Substitutions in a nanobody against a copper-binding protein

The target is a copper-binding protein from Alphaproteobacteria, possibly just one domain of it: MRKLTPLSRRRFGQGLGASLALAGLPCPARAHDGPHEVEVRISGFTFQPDRVTIRTGDTVVWINTDLAPHTATARDGGWETGAIETGEQARLVFETPGDFDYFCAFHPHMTGSVSVRPKQSG

The starting nanobody, numbered sequentially along its chain as the target is: QVQLVESGGRLVQTGGSLRLSCAASGDTSGIYEMGWFRQAPGKEREFVAAIGMDRPLTYYADSVAGRFTISRDNAKNTVALQMNSLKPEDTAIYYCAAAAALSETETTYYWGQGTQVTVSS

The predicted pose of the binder on its target:
């Protein structure tokens, strides 16, 4: 009988530990398929890229490389980063599908857009 | 390599005016913005004003808006800070700064050595 257990003789520890561990290896893509981040660099009083397309649950990261502070402020008033100081960054998670035009509140001619698509095909 | 040289800092009385200047020299290609920061004793360095080198778009810290004016001379790679209606809380070391693109994705910053502004009551 194998009351053979996980123990020693091969006994029992046996089949389980090693095989299970190997077989339990998750698909790396799945383990790392958290929400995606998309970077927008702020440089020279511009958003780069000035248009991004993401899915619901994704994050946009604005990285300010200018000396001047900037914001990303939605034209419809629905969201904003607040002031992003020299060399700092701000992050927003987008949960609602839509097309969101935005601008810098300090420099309104600095404009960009975020297009948020649902996760399912459409 | 870029060198930034400030000038113009001195002692002035409350309500007075002062003009700071900063000249950039060396490999100034890639500089897209110049500006001023200041640091008072015991405080963190804070942003004062900046101006874009391509488009002369400006921004000022709230504490100086309406009193300070930043300007540039692109031919000489210089910026100036005109400071009016000075207050004792403007006392600080003023640093010239420049932001420069090293590559498509990398920015570096250059700093001057600072010039002391002291505003007496």
């Amino acid at each position: 009988m194998r009351k053979l257990t996980p123990l020693s003789r091969r006994r029992f520890g046996q089949g389980l530990g090693a095989s299970l561990a190997l077989a339990g290896l998750p698909c790396p893509a799945r383990a790392h398929d958290g929400p995606h981040e998309v970077e927008v660099r702020i440089s020279g009083f511009t958003f780069q890229p000035d248009r991004v397309t993401i899915r619901t649950g994704d994050t946009v990261v604005w990285i300010n490389t200018d000396l001047a502070p900037h914001t990303a402020t939605a034209r419809d008033g629905g969201w904003e980063t607040g002031a992003i100081e020299t060399g700092e960054q701000a992050r927003l998670v987008f949960e609602t599908p839509g097309d969101f035009d935005y601008f810098c509140a300090f420099h309104p001619h600095m404009t960009g857009s975020v297009s948020v698509r649902p996760k399912q095909s459409g | 390599q870029v060198q930034l040289v400030e000038s113009g800092g001195r002692l002035v009385q409350t309500g007075g005016s002062l003009r700071l200047s900063c000249a950039a020299s060396g490999d100034t290609s890639g500089i897209y913005e110049m500006g001023w920061f200041r640091q008072a004793p015991g405080k963190e360095r804070e942003f004062v004003a900046a101006i874009g080198m391509d488009r002369p778009l400006t921004y000022y810290a709230d504490s100086v808006a309406g009193r300070f004016t930043i300007s540039r001379d692109n031919a000489k790679n210089t910026v100036a800070l005109q400071m009016n209606s000075l207050k004792p809380e403007d006392t600080a070391i003023y640093y010239c700064a420049a932001a420069a693109a090293l590559s498509e994705t990398e920015t570096t910053y250059y700093w001057g050595q600072g010039t002391q502004v002291t505003v007496s009551s």

Every structure and effect described here comes from a computer prediction of the interface, and none was measured.

1. The first mutant combined E33G and Y59V. The nanobody's E33, in CDR1, lay against target F45, D66 and L67 and hydrogen-bonded to the backbone of L67 and A68, while Y59, in CDR2, rested on target P69, F106 and H107. Predicted binding was greatly reduced, and the starting design remained the incumbent. The mutant could not be placed reliably on the target. Both substitutions stripped away side chain atoms that had been making contact, so neither could be blamed alone.

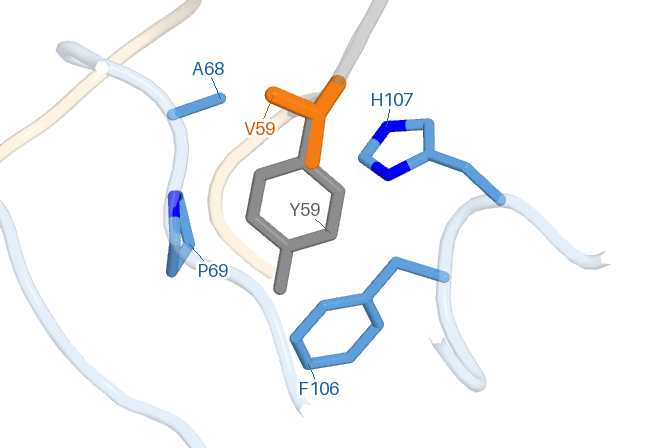
Y59V overlaid on the earlier pose near target A68, P69, F106 and H107, with the old side chain gray, the new one orange and target residues blue. These views use one predicted model apiece and draw its polar contacts as dashes; the description keeps to bonds found in a majority of the models.

2. A99Y put a large aromatic ring into CDR3, where the alanine's methyl group had touched target L67. By the model, this mutant was far less likely to bind, and it was dropped. No dependable binding geometry emerged. A tyrosine probably needed more room than was available beside L67.

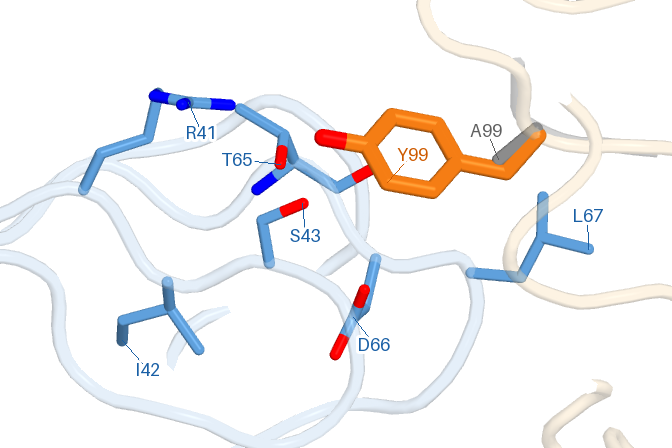
A99Y overlaid on the earlier pose, with target R41, S43, T65, D66 and L67 nearby.

3. L57F exchanged one hydrophobic side chain for another in CDR2, at a position lying against target F45 and H109. The modelled interface improved, and this mutant became the incumbent. F57 kept the same partners, and its flat ring may have suited those aromatic side chains better than a branched leucine did. Elsewhere, the nanobody's R55 gained contact with target T46, and its T105 and T107 formed hydrogen bonds with target R41, so the benefit may not have been purely local.

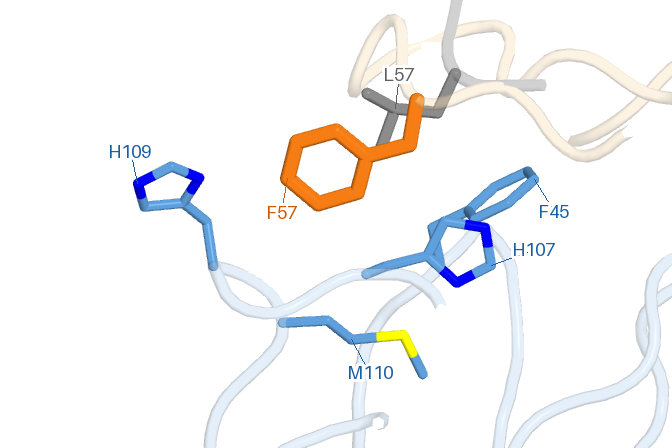
L57F beside target F45, H107, H109 and M110.

4. Next came E33H with R55K. E33 still held the target backbone at L67 and A68, and R55, in CDR2, leaned on target T46. The pair came out far behind in the prediction and was discarded. The model found no convincing way to dock it. Lysine preserved the positive charge whereas histidine removed a negative one, making position 33 the likelier culprit, although the two were not tested separately.

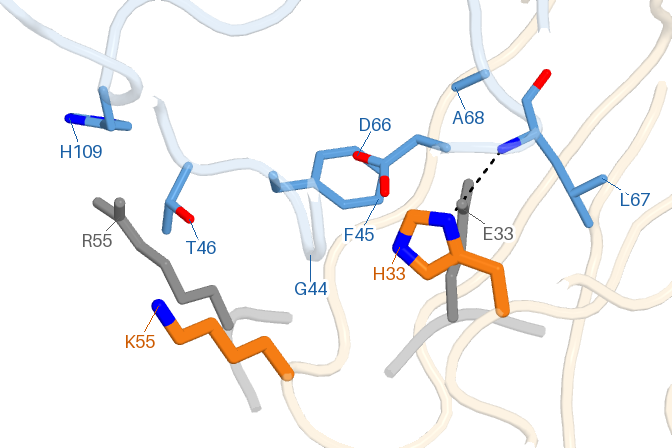
E33H and R55K with target F45, T46, D66, L67 and A68.

5. E33L changed position 33 alone. Besides making its backbone hydrogen bonds, the glutamate touched the hydrophobic F45 and L67 of the target and sat close to the like charge of target D66. Leucine was predicted to be severely damaging, and the incumbent stayed. With no trustworthy complex to inspect, the reason had to be inferred: relieving charge repulsion apparently did not make up for putting a nonpolar group against backbone that needed a polar partner.

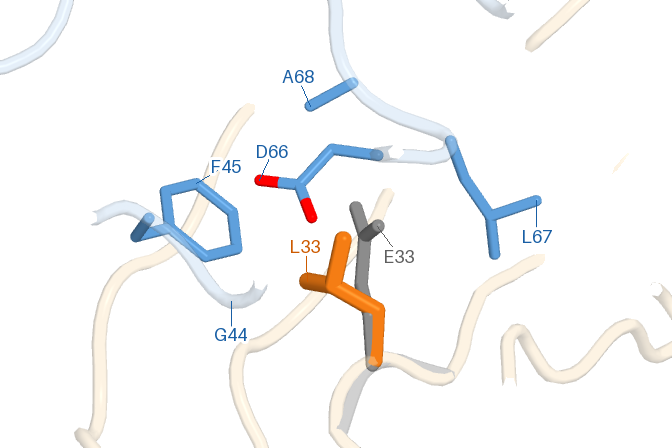
E33L overlaid on the earlier pose among target F45, D66, L67 and A68.

6. E33M offered an unbranched, flexible side chain, closer in shape to the glutamate that reached target L67 and A68. The modelled interface deteriorated sharply, and the substitution was not kept. Here too the nanobody's position was uncertain. Matching glutamate's reach was evidently insufficient, which pointed toward its carboxylate as the useful feature.

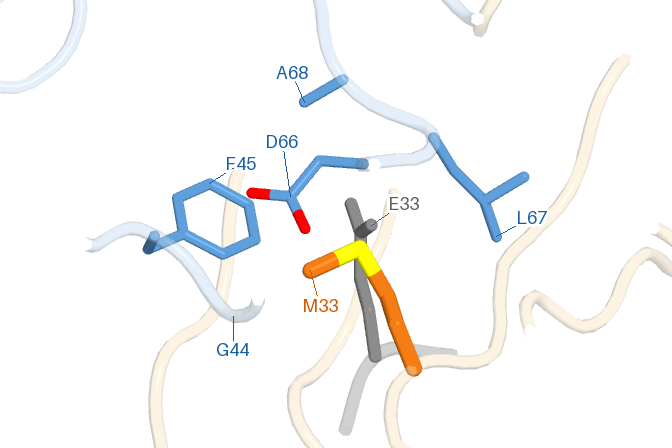
E33M near target F45, D66, L67 and A68.

7. This mutant paired two conservative substitutions, I51L in CDR2 and E104D in CDR3. In the incumbent, I51 only grazed target F45, and E104 was similarly marginal at target R41. Predicted binding was essentially unchanged, so neither was carried forward. The nanobody shifted on the target, but both new residues remained at the fringe of the same partners, where small changes in shape probably mattered little.

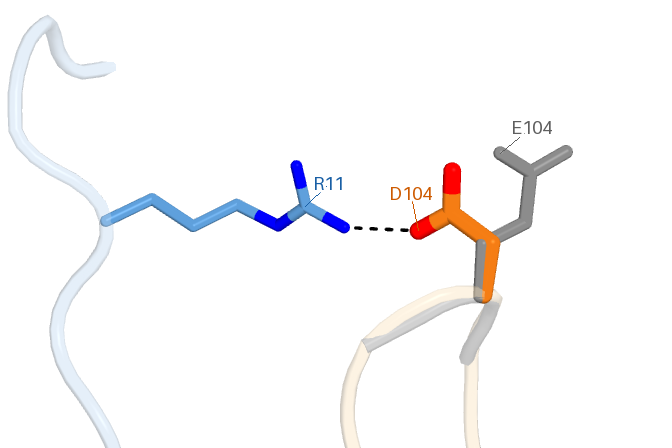
E104D near target R11, with the earlier nanobody overlaid on the new pose.

8. Y59R replaced the ring that covered target A68, P69, F106 and H107 with a long, positively charged side chain. It was predicted to be tolerated, with no gain to displace the incumbent. R59 kept A68, P69 and F106, perhaps through its hydrocarbon stem, but lost H107. Other changes may have cancelled out: the nanobody's A50 met target A68 and its E104 made a backbone hydrogen bond to target R41, while its Y32 lost a hydrogen bond to target T65 and its R55 left target T46.

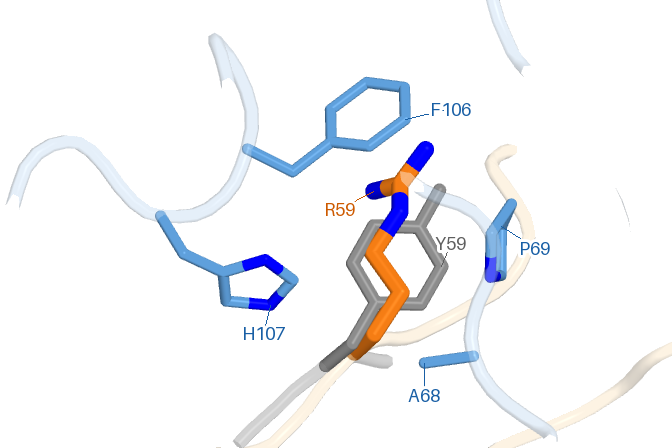
Y59R against target A68, P69, F106 and H107.

9. T58V swapped a hydroxyl for a methyl group in CDR2, at a residue joined to target H107 by a backbone hydrogen bond. The mutant came out behind in the prediction and was set aside. V58 lost that bond and merely brushed H107. Since valine has the same backbone atoms, the effect was probably indirect, with the threonine hydroxyl perhaps helping to hold the loop in position.

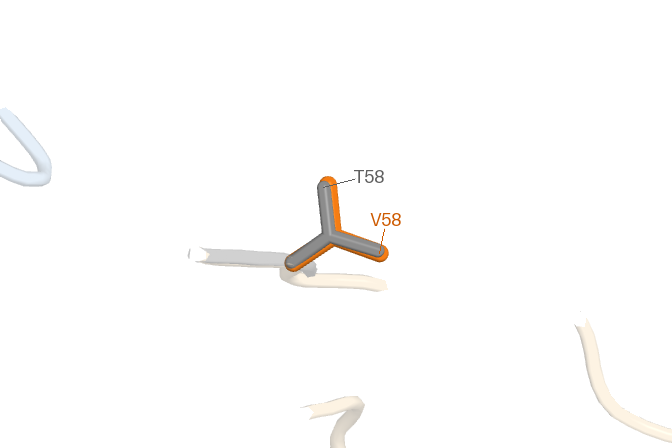
T58V, with the earlier nanobody overlaid on the new pose and no target residue close enough to draw.

10. Y59F removed only the hydroxyl from the tyrosine lying over target A68, P69, F106 and H107. The mutant was about as likely to bind as the incumbent, by the model, and tyrosine was retained. F59 preserved all of those contacts. Taken with the arginine result, this suggested that the patch mainly needed covering by a sizeable side chain, and that the hydroxyl added little in this design.

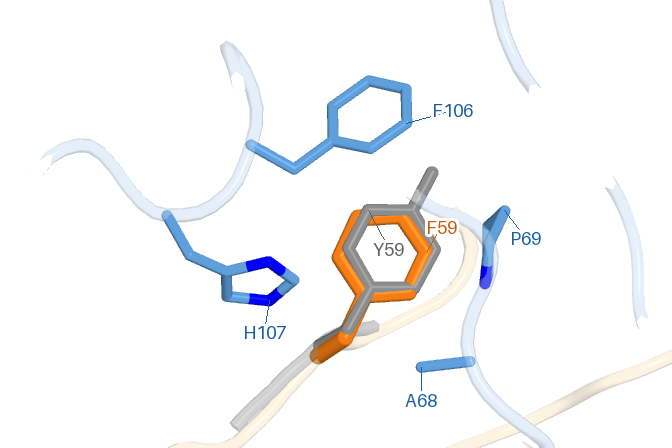
Y59F against target A68, P69, F106 and H107.

11. Y32R and E33D altered neighbouring positions in CDR1. Y32 had touched target S43, G44 and D66 and hydrogen-bonded to T65, while E33 engaged target F45 and the stretch from D66 to A68. The modelled interface held roughly level, and the incumbent stood. In a shifted pose, R32 hydrogen-bonded to target S43, and D33 stayed by D66 and L67 without the old backbone bonds. The nanobody's Y59 moved from target P69 and F106 toward F45, and its Y109 reached target G87. Those backbone bonds were therefore not indispensable. Keeping an acid at 33 may have helped, though the arginine or the new pose could also have compensated.

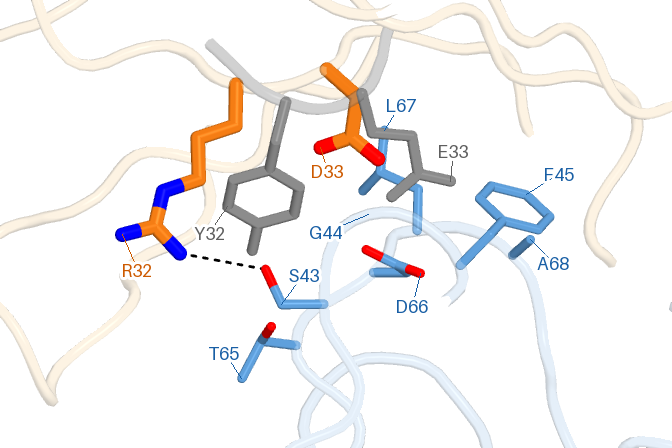
Y32R and E33D with target S43, G44, T65, D66 and L67.

12. E33A cut the glutamate back to a methyl group, removing the atoms that bonded to the backbone of target L67 and A68. Predicted binding was reduced, and E33 was kept. A33 made only slight contact with L67, and the nanobody shifted much as in the previous mutant, with its A50 now also meeting L67. The loss was milder than with leucine or methionine, plausibly because alanine gave up the polar interactions without forcing a bulky nonpolar group into their place.

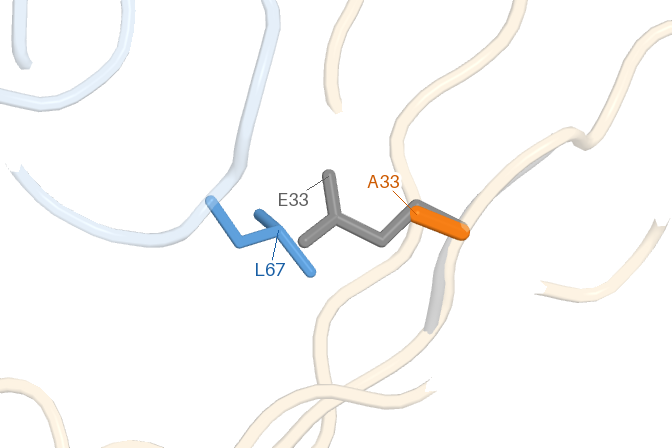
E33A beside target L67, with the earlier nanobody overlaid on the new pose.

13. A99L introduced a larger aliphatic side chain where the incumbent's alanine lightly touched target T65 and L67. This was predicted to be highly damaging and went no further. As with tyrosine, the model could not settle on a bound arrangement. Both results suggested a tight space, whether against the target or within the nanobody's own loops, despite the alanine's modest contacts.

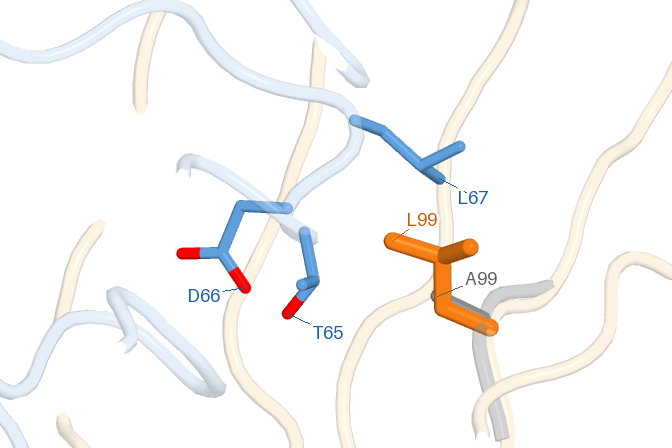
A99L overlaid on the earlier pose near target T65, D66 and L67.

14. T105Q lengthened a polar CDR3 residue that had a backbone hydrogen bond with target R41. The prediction put it neither ahead nor behind, leaving the incumbent in place. Q105 lost the bond and only skimmed R41. That this cost nothing noticeable implied that the link contributed little.

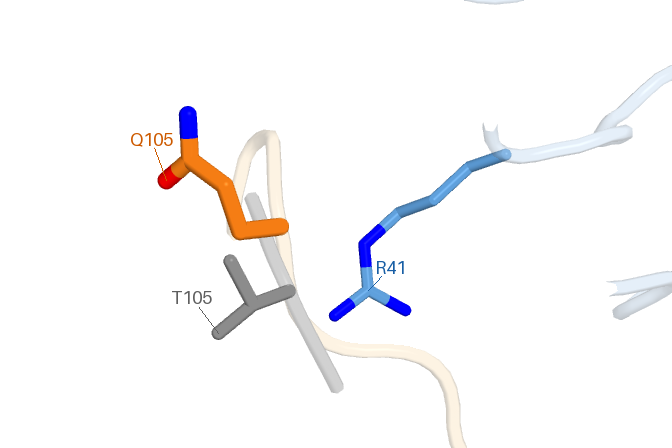
T105Q beside target R41.

15. Y109F took the hydroxyl off a CDR3 tyrosine that hydrogen-bonded to the backbone of target T65 and lay against target L67 and T86. Predicted binding was improved, making this the new incumbent, with both L57F and Y109F. F109 nestled against target T65, D66, L67, T86 and G87. The nanobody's F37 also gained target T86 and its A50 gained A68, although its T107 lost the hydrogen bond to R41. Freed from positioning a hydroxyl, the ring probably settled more snugly, and that fit seems to have outweighed the lost bonds.

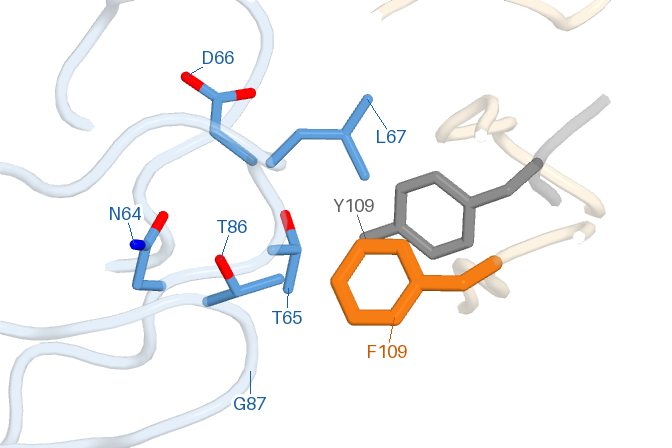
Y109F among target N64, T65, D66, L67, T86 and G87.

16. G52F in CDR2 was combined with T105N in CDR3. G52, having no side chain, scarcely reached target F45, and T105 had its backbone hydrogen bond to target R41. By the model, the mutant was more likely to bind, and both substitutions were kept. F52 lay against target G44 and F45, while N105 made only glancing contact with R41. The nanobody's Y59 gained F45 and a hydrogen bond to target H107, whereas its Y32 lost G44 and a hydrogen bond to T65, and its E33 lost F45. A ring filling space beside F45 was the more obvious explanation, but neither substitution was tested alone.

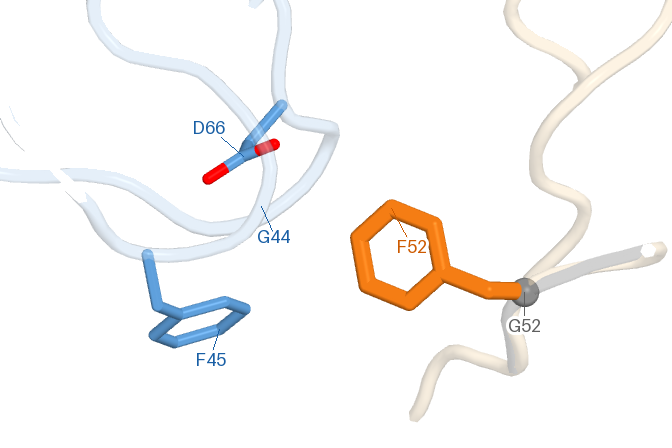
G52F beside target G44, F45 and D66, with the earlier nanobody overlaid on the new pose.

The best design overall carried G52F, L57F, T105N and Y109F. It came out far ahead of the starting nanobody in the prediction, although confidence in its modelled interface was only moderate.

Its sequence was: QVQLVESGGRLVQTGGSLRLSCAASGDTSGIYEMGWFRQAPGKEREFVAAIFMDRPFTYYADSVAGRFTISRDNAKNTVALQMNSLKPEDTAIYYCAAAAALSENETTFYWGQGTQVTVSS

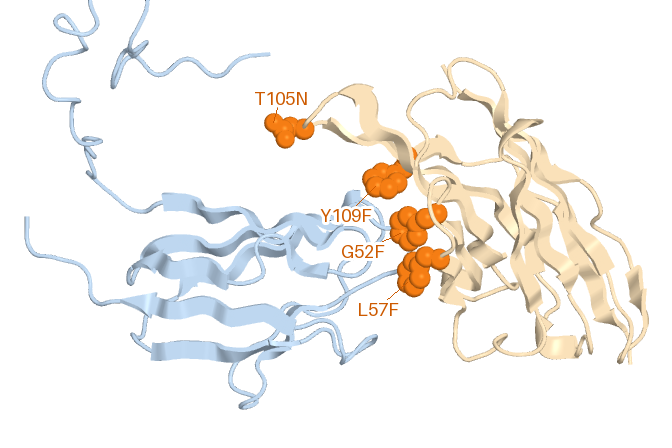
The final complex, with the target pale blue, the nanobody pale orange and the side chains that differ from the start as orange spheres.

For this target, the predictions favor a binder that surrounds L67 and covers F45, both in loops. In the final design, target L67 was enclosed by nanobody E33, F37, F47, A50, A97, A99 and F109, while target F45 met F52, F57 and Y59. Phenylalanine was preferred to leucine at nanobody position 57 and to tyrosine at 109, where it also covered target T65, T86 and G87. Its benefit at 52 was seen only together with T105N.

The predictions also favor an acid at nanobody position 33, despite nearby target D66, with glutamate able to bond to the L67 backbone. Position 99 did best as a small alanine and 58 as threonine, while 59 accepted tyrosine, phenylalanine or arginine. The CDR3 contacts with target R41 appeared dispensable. The things to avoid, by the model, are nonpolar replacements at 33, added bulk at 99 and valine at 58.